Designing a nanobody against a Pelagibacter anti-sigma factor antagonist

A lysine in a loop, flanked by alanine and leucines, was the most distinctive residue of the binding site, a positive charge beside a largely hydrophobic surface. It belonged to the target, an anti-sigma factor antagonist from Pelagibacter. The structures and binding outcomes below were not measured but computed, with a model rating each interface.

Target sequence: MSYPEKTENDVLIITANGEIDLENSGGLREQIASALDANTAVSIIMSDVAYIDSSGVAALIESKQRAGEGGKEFKIIKPSEAVLSVIKLAKLDSFFDIEN

Starting nanobody sequence: QVQLVESGGGLVQAGGSLRLSCAASGNIYSLNVMGWYRQTPGSQRELVATIINFRSNAAGNTNYVDSVKGRFTISGDNAKNTVYLQMSSLKPEDTAVYYCNLVNLGGRRGEIYDYWGQGTQVTVSS

Co-folded model of the target and the binder:
């Protein structure tokens, strides 16, 4: 099951929620990849993400790299404290384009 | 479990160049982030540059603090688990202890581990 999507101001917005771990990080990666194939800008709202682990972070890394390869934008919007804490622990907070 | 050994620091005149190396050994995951941080007395460590080690030839996998862009280049040799920081056009404000960092990512249980080297002094005289 994929997360909700909507287009706002020419940005495709994915609203993630719950826990992102090994069981669903592959699906998230593929959903973002499809969004980047069809759009020049993709954002992911993560305010309702209660938990993320290193597999979820890997999906976000791959998404940023894919966006960069295509000359496209990928942003993380309003990450929950849980998400932001893990990104900072991974030393990736300057790597991602994060909008609070 | 992971050891990081920095080398290449020293004293150099402003406008000069240095190349730092950080060799990592131990249990290093195929997805990891390596980087250089620097610290002056009385300040927190600050980011200089990072490189994401994930799949060979991944484009866009480096990041730099603005003050070093165009002067410093981070690069990696995945076969040797080594990253380099090529520093050019050095300025007195680049004087600091430079630390290597490694973060293991993508473990099957979702763990994140980070490791630090002991640091190497870079001194840029005017």

Residues were numbered sequentially along each chain, not by an antibody convention. In the starting model, that lysine, target K91, formed a salt bridge with binder D114 and lay against binder V103 and W116. From CDR1 and CDR2, binder L31, V33 and I52 together covered target A58, I61, L92 and F95. In CDR3, binder L105 and I112 met target A90, while the loop's backbone hydrogen-bonded to target S54.

Each step made one or more replacements in the reference, the best design up to that point. Replacements were carried forward only when the variant became the new reference.

1. I52->V in CDR2 and D114->E in CDR3 were together predicted to strengthen binding, and the variant became the reference. The smaller valine still touched target I61 and F95 but no longer reached L92. The longer glutamate preserved the salt bridge to target K91, while binder W116 lost its contact with that lysine. These contacts did not explain the gain, and neither replacement could be credited alone.

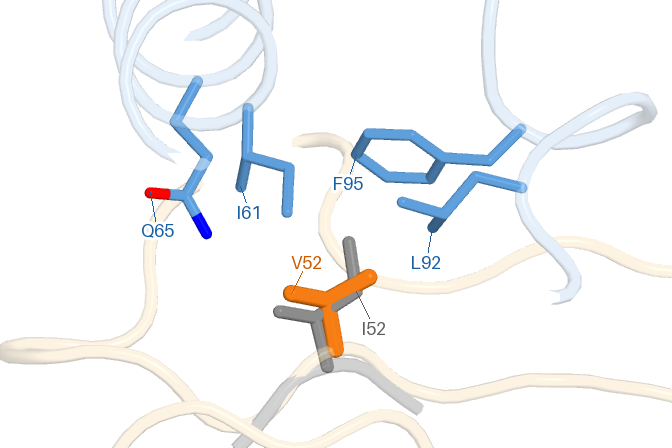
Binder I52->V beside target I61, Q65, L92 and F95, with the old side chain in gray, the new one in orange and target residues in blue. The close-ups each come from a single predicted structure, whose polar contacts are dashed; some don't hold up in repeat predictions, and the text doesn't count them.

2. With V52->F, L105->S and I112->V, the design scored far below the reference. Binder V52 had rested on target I61 and F95, L105 on target S54 and A90, and I112 on target S54, L89 and A90. The model could not place the variant reliably. Crowding in CDR2 and loss of hydrophobic surface in CDR3 were both possible causes.

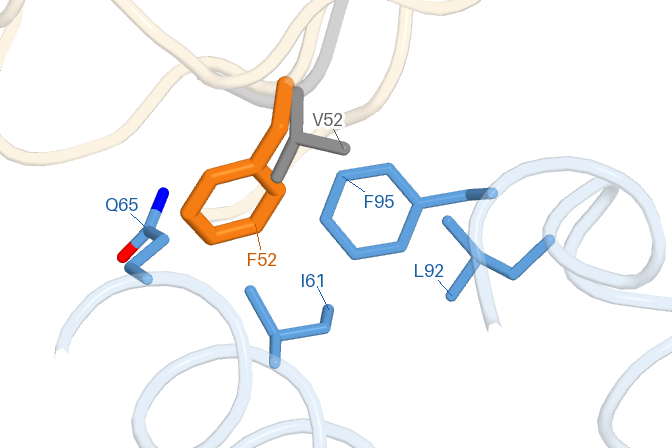
Binder V52->F, superimposed on the earlier design's pose, with target I61, Q65, L92 and F95.

3. The CDR3 pair I112->Y and E114->Y was predicted to diminish binding greatly. The first tyrosine put a bulky ring where isoleucine had fitted against target S54, L89 and A90. The second removed the negative charge that had paired with target K91. Either could have been costly, but there was no trustworthy pose to inspect.

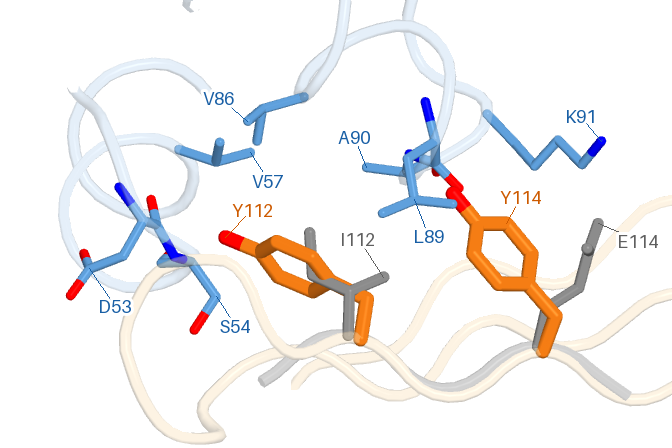
Binder I112->Y and E114->Y, overlaid on the earlier pose, with target D53, S54, V57, V86, L89, A90 and K91.

4. V103->N with G106->S, both in CDR3, scored below the reference. Valine had sat against target A90 and K91, whereas asparagine only grazed them and L89. Serine retained the backbone hydrogen bond to target S54, but binder G110 lost its bonds to that residue. Binder F54 also left target E62, while binder Y37 met target K91. A polar amide may have suited the alanine and the lysine's hydrocarbon stem poorly, although the loss of a flexible glycine could also have mattered.

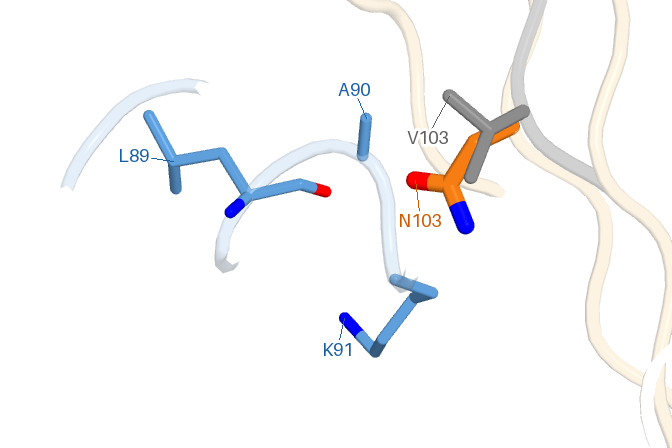
Binder V103->N near target L89, A90 and K91.

5. A58->R in the binder's CDR2 left predicted binding about the same and was not kept. Alanine had only brushed target Q65, and arginine found no lasting partner, which was consistent with the lack of effect.

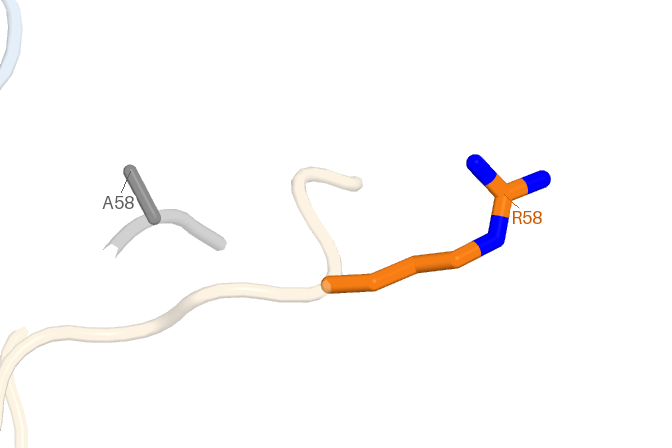
Binder A58->R, with the old binder overlaid on the new pose and no target residue near enough to draw.

6. The single replacement L105->T was predicted to weaken binding sharply. Leucine had spanned target S54 and A90, but the shorter threonine reached only S54. Binder G106 and G110 also lost their backbone hydrogen bonds to that serine. New contacts, from binder V52 to target L92 and from binder F54 to target A58 and I61, did not compensate. Leucine probably both covered hydrophobic surface and helped position the CDR3 backbone.

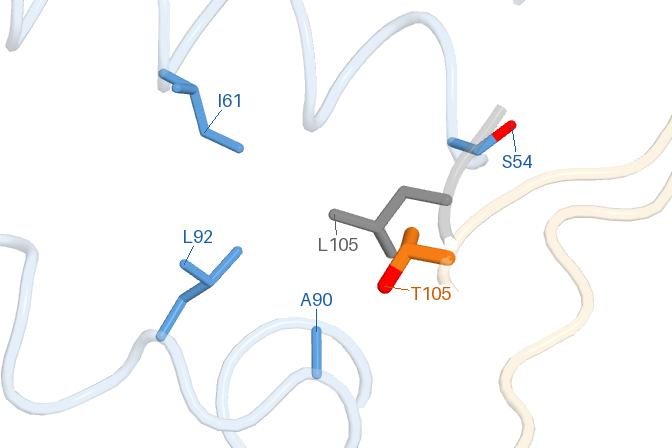
Binder L105->T among target S54, I61, A90 and L92.

7. N101->H, at the base of CDR3, scored far below the reference. Asparagine had scarcely reached target K91, whereas histidine lay against it. The added contact did not account for the loss, though the position may have required asparagine's particular size and hydrogen-bonding pattern.

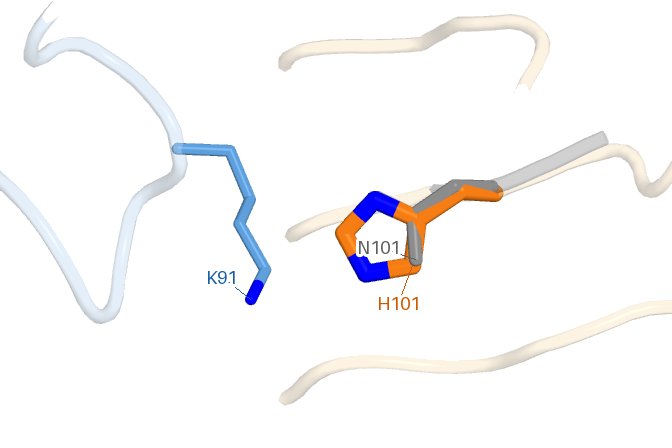
Binder N101->H next to target K91.

8. After F54->Y in CDR2, the design scored about level with the reference, which stayed in place. The ring still lay against target E62, and tyrosine added a hydrogen bond to it. Such bonds often bring little because they replace bonds to water.

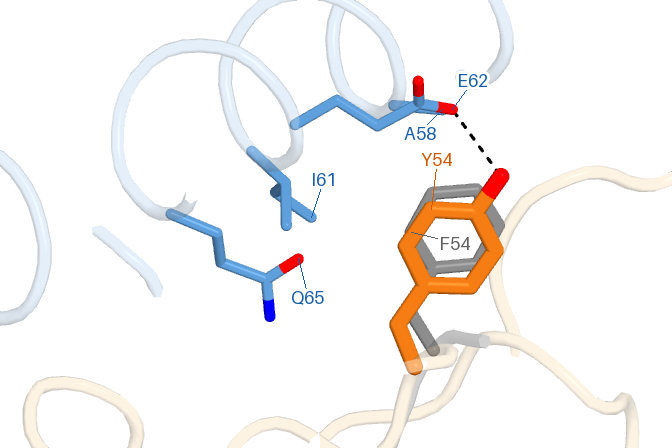
Binder F54->Y with target A58, I61, E62 and Q65.

9. M34->V, A58->R and G107->T, one in each CDR, were predicted to boost binding, and all three entered the reference. Where alanine had merely grazed target Q65, arginine now lay along it and formed a salt bridge with target E69. Binder position 34 had no steady target contact before or after, and position 107 still only skimmed target S54. Binder V33 and R109 gained contacts with target K91 and Y51, respectively. Binder F54 and N63 lost their packing on target E62 and S94, and binder G110 lost its bond to the backbone of target S54. The salt bridge was a tempting explanation, but arginine alone had changed little in step 5, so the credit belonged to the combination.

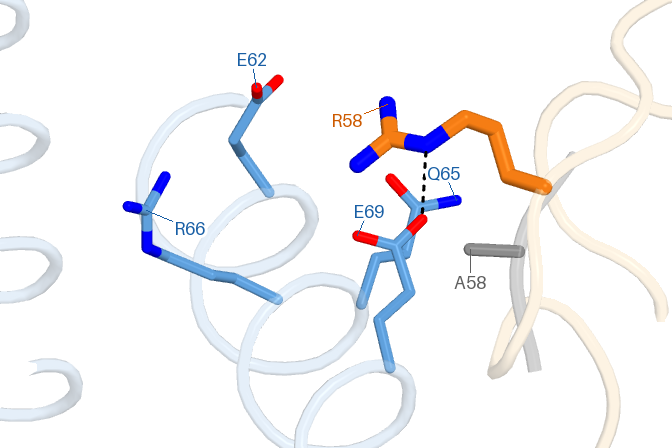
Binder A58->R beside target E62, Q65, R66 and E69.

10. L105->R combined with I112->T was predicted to weaken binding severely. Leucine had touched target A90 and isoleucine target L89, and the variant had no dependable pose. Charged and polar side chains were probably poor partners for this nonpolar end of a target helix.

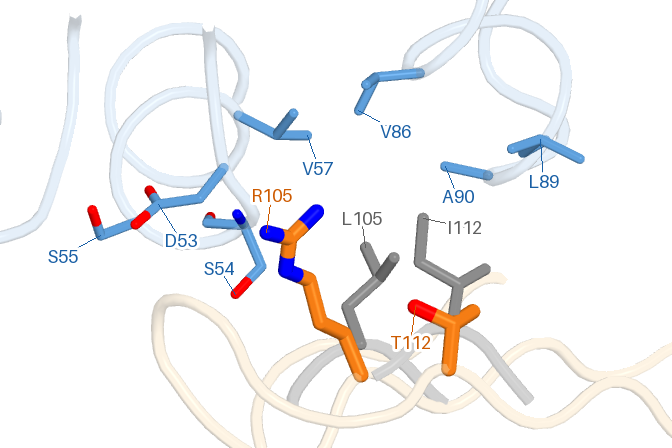
Binder L105->R and I112->T, placed on the earlier pose, with target D53, S54, S55, V57, V86, L89 and A90.

11. The variant carrying V52->L, L105->E and T107->S scored far below the reference. Binder L52 kept valine's contacts with target I61 and F95, and S107 lost a faint touch on target S54. Binder E105 lay against target S54 instead of A90. Binder R109 gained a salt bridge to target D21, but binder V33 parted from target K91, and binder N63 from target S94 and F95. Given step 6, the loss of L105 was the likeliest cause, although it was not isolated here.

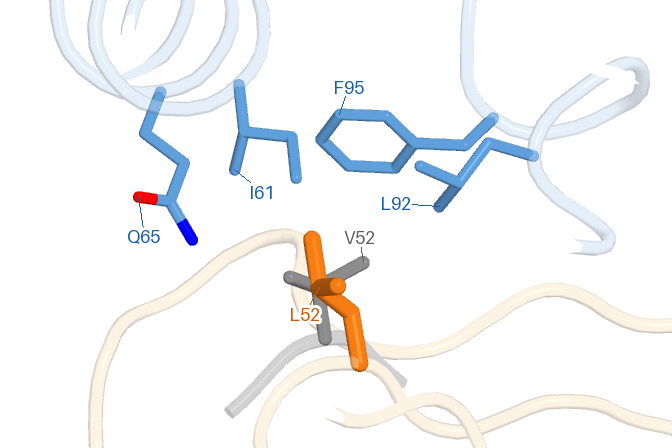
Binder V52->L with target I61, Q65, L92 and F95.

12. Together, R58->S and I112->P were predicted to diminish binding steeply. Serine gave up the salt bridge to target E69 and hardly reached Q65, and binder V33 lost target K91. Proline touched both target L89 and A90, where isoleucine had touched only L89, but its ring restricts the backbone and may have strained CDR3. That possibility could not be separated from the loss of the charge pair.

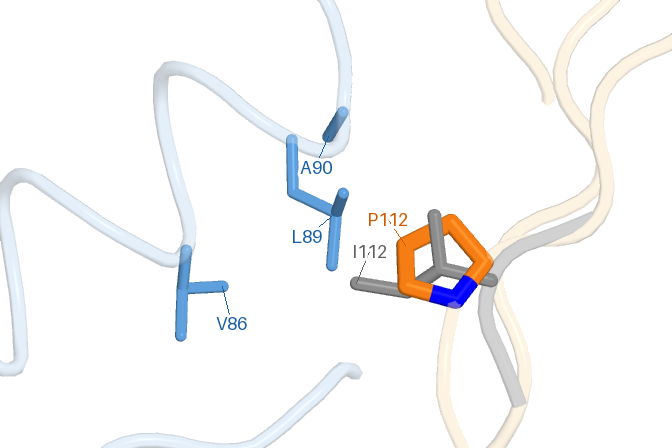
Binder I112->P near target V86, L89 and A90.

13. With L31->N alone, in CDR1, the design scored far below the reference. Leucine had rested on target A58, whereas asparagine held no stable contact and the nanobody shifted on the target. Binder V33, N63 and R109 lost their contacts with target K91, F95 and Y51, respectively. Since the two side chains are broadly similar in size, leucine's hydrophobic character probably helped anchor the pose.

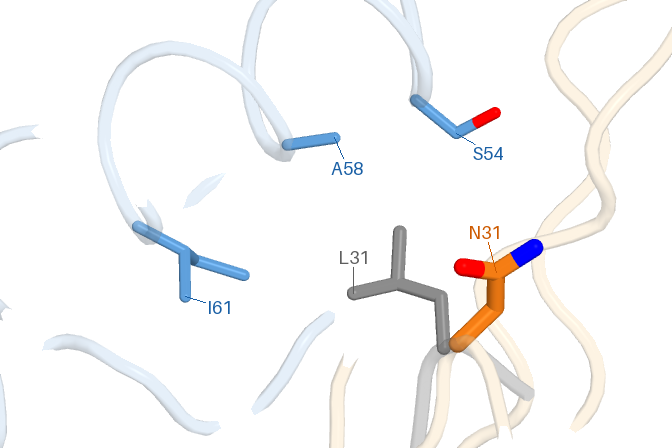
Binder L31->N with target S54, A58 and I61.

14. G106->D in CDR3 was predicted to strengthen binding and was carried into the reference. The backbone hydrogen bond to target S54 persisted, and the gains appeared nearby. Binder L105 met target V57, binder T107 met target S55, and binder E111 made a backbone hydrogen bond to target S54, although binder R109 left target Y51. Aspartate, being less flexible than glycine, may have favored a loop shape that fitted the start of this target helix.

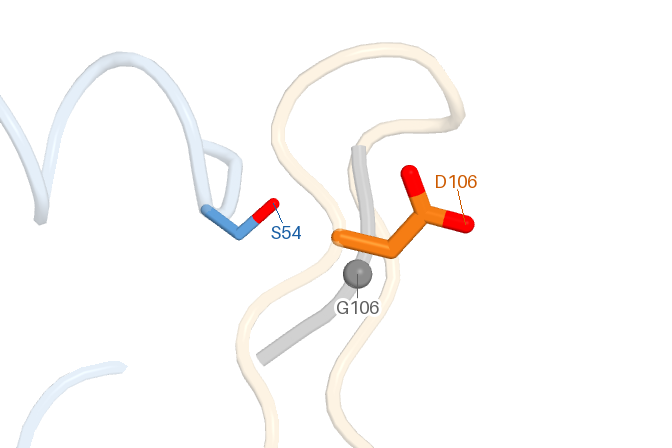
Binder G106->D next to target S54.

15. T50->V, N101->Q and I112->V, though modest chemical changes, together scored far below the reference. Binder position 50 exchanged a slight touch on target K91 for packing against F95, and glutamine, like asparagine, scarcely reached target K91. Binder V112 kept target L89 but lost S54 and A90. Binder E111 lost its bond to target S54, while binder T107 gained contact there and binder N63 bonded to the backbone of target F95. Reduced coverage at position 112 was one plausible cause, and the sensitivity of position 101 seen in step 7 was another.

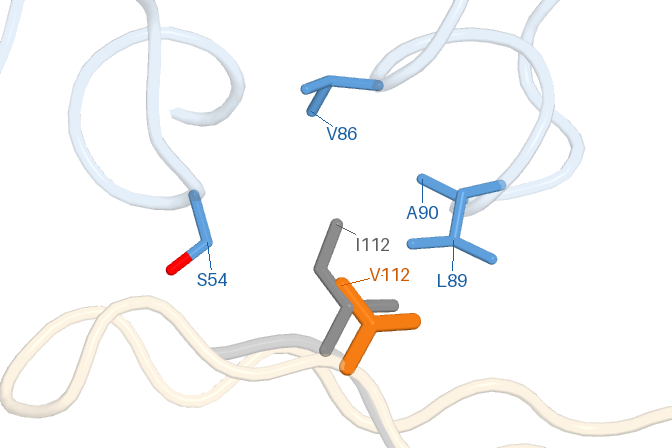
Binder I112->V among target S54, V86, L89 and A90.

16. N53->D in CDR2 made no appreciable difference to predicted binding and was not retained. Both side chains only skirted target Q65, so the added charge apparently had little to act on.

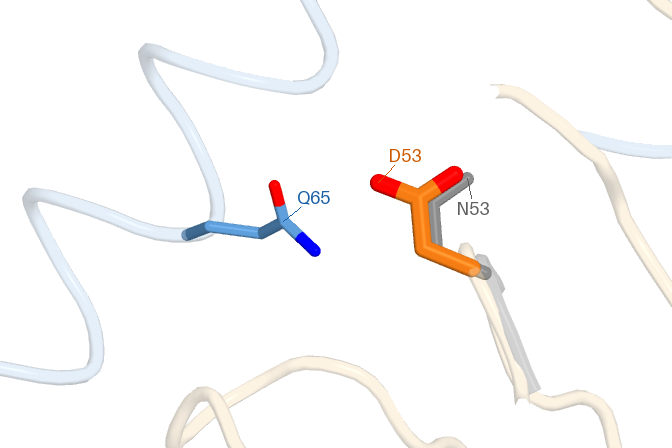
Binder N53->D near target Q65.

17. R58->Q with N101->K was predicted to weaken binding drastically. In the reference, arginine had formed salt bridges with target E62 and E69 and rested on Q65, while asparagine had lain just within reach of target K91. The variant could not be positioned with confidence. Neutral glutamine cannot form salt bridges, and the new lysine might have repelled target K91 or simply fitted poorly.

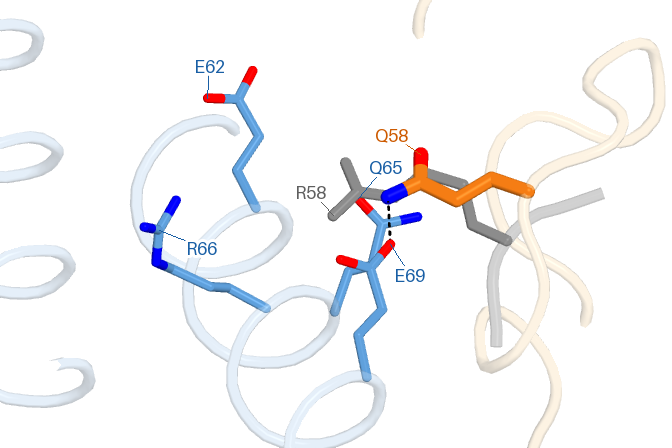
Binder R58->Q with target E62, Q65, R66 and E69.

The best design overall came from step 14 and carried M34->V, I52->V, A58->R, G106->D, G107->T and D114->E. It scored far above the starting nanobody, and its interface was modelled with confidence.

Final sequence: QVQLVESGGGLVQAGGSLRLSCAASGNIYSLNVVGWYRQTPGSQRELVATIVNFRSNRAGNTNYVDSVKGRFTISGDNAKNTVYLQMSSLKPEDTAVYYCNLVNLDTRRGEIYEYWGQGTQVTVSS

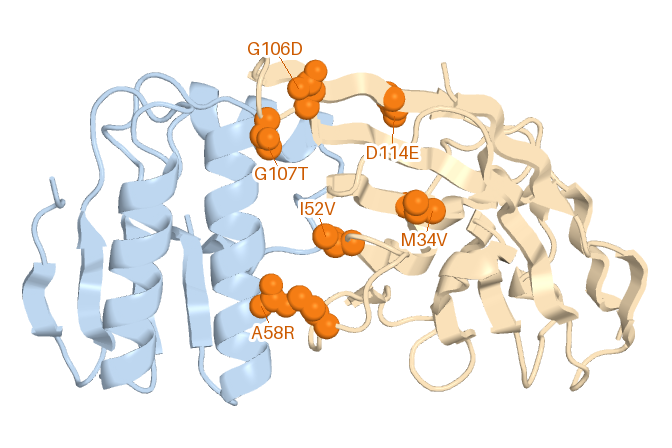
The whole final complex, with the target in pale blue, the binder in pale orange and the side chains that differ from the start as orange spheres.

Against this target, the predictions favored aliphatic side chains over the hydrophobic surface. Binder L31, on target A58 and I61, and binder L105, finally on target S54 and V57, had the clearest support, since a single polar replacement of either was very costly. Binder I112 and V103 covered the stretch from target L89 to K91, and every variant that altered them scored lower, though always with other replacements present. Binder V52 covered target I61 and F95, and binder V33 target K91 and L92.

Around this core, the favored design offered complementary charges, with an acid at binder position 114 for target K91 and an arginine at 58 for target E62 and E69. That arginine featured in a gain only alongside V34 and T107. The predictions also favored aspartate at binder position 106, in a CDR3 whose backbone hydrogen-bonded to target S54. They argued against polar or charged residues at binder positions 31 and 105, against larger side chains in place of N101 and, less directly, against reshaping I112.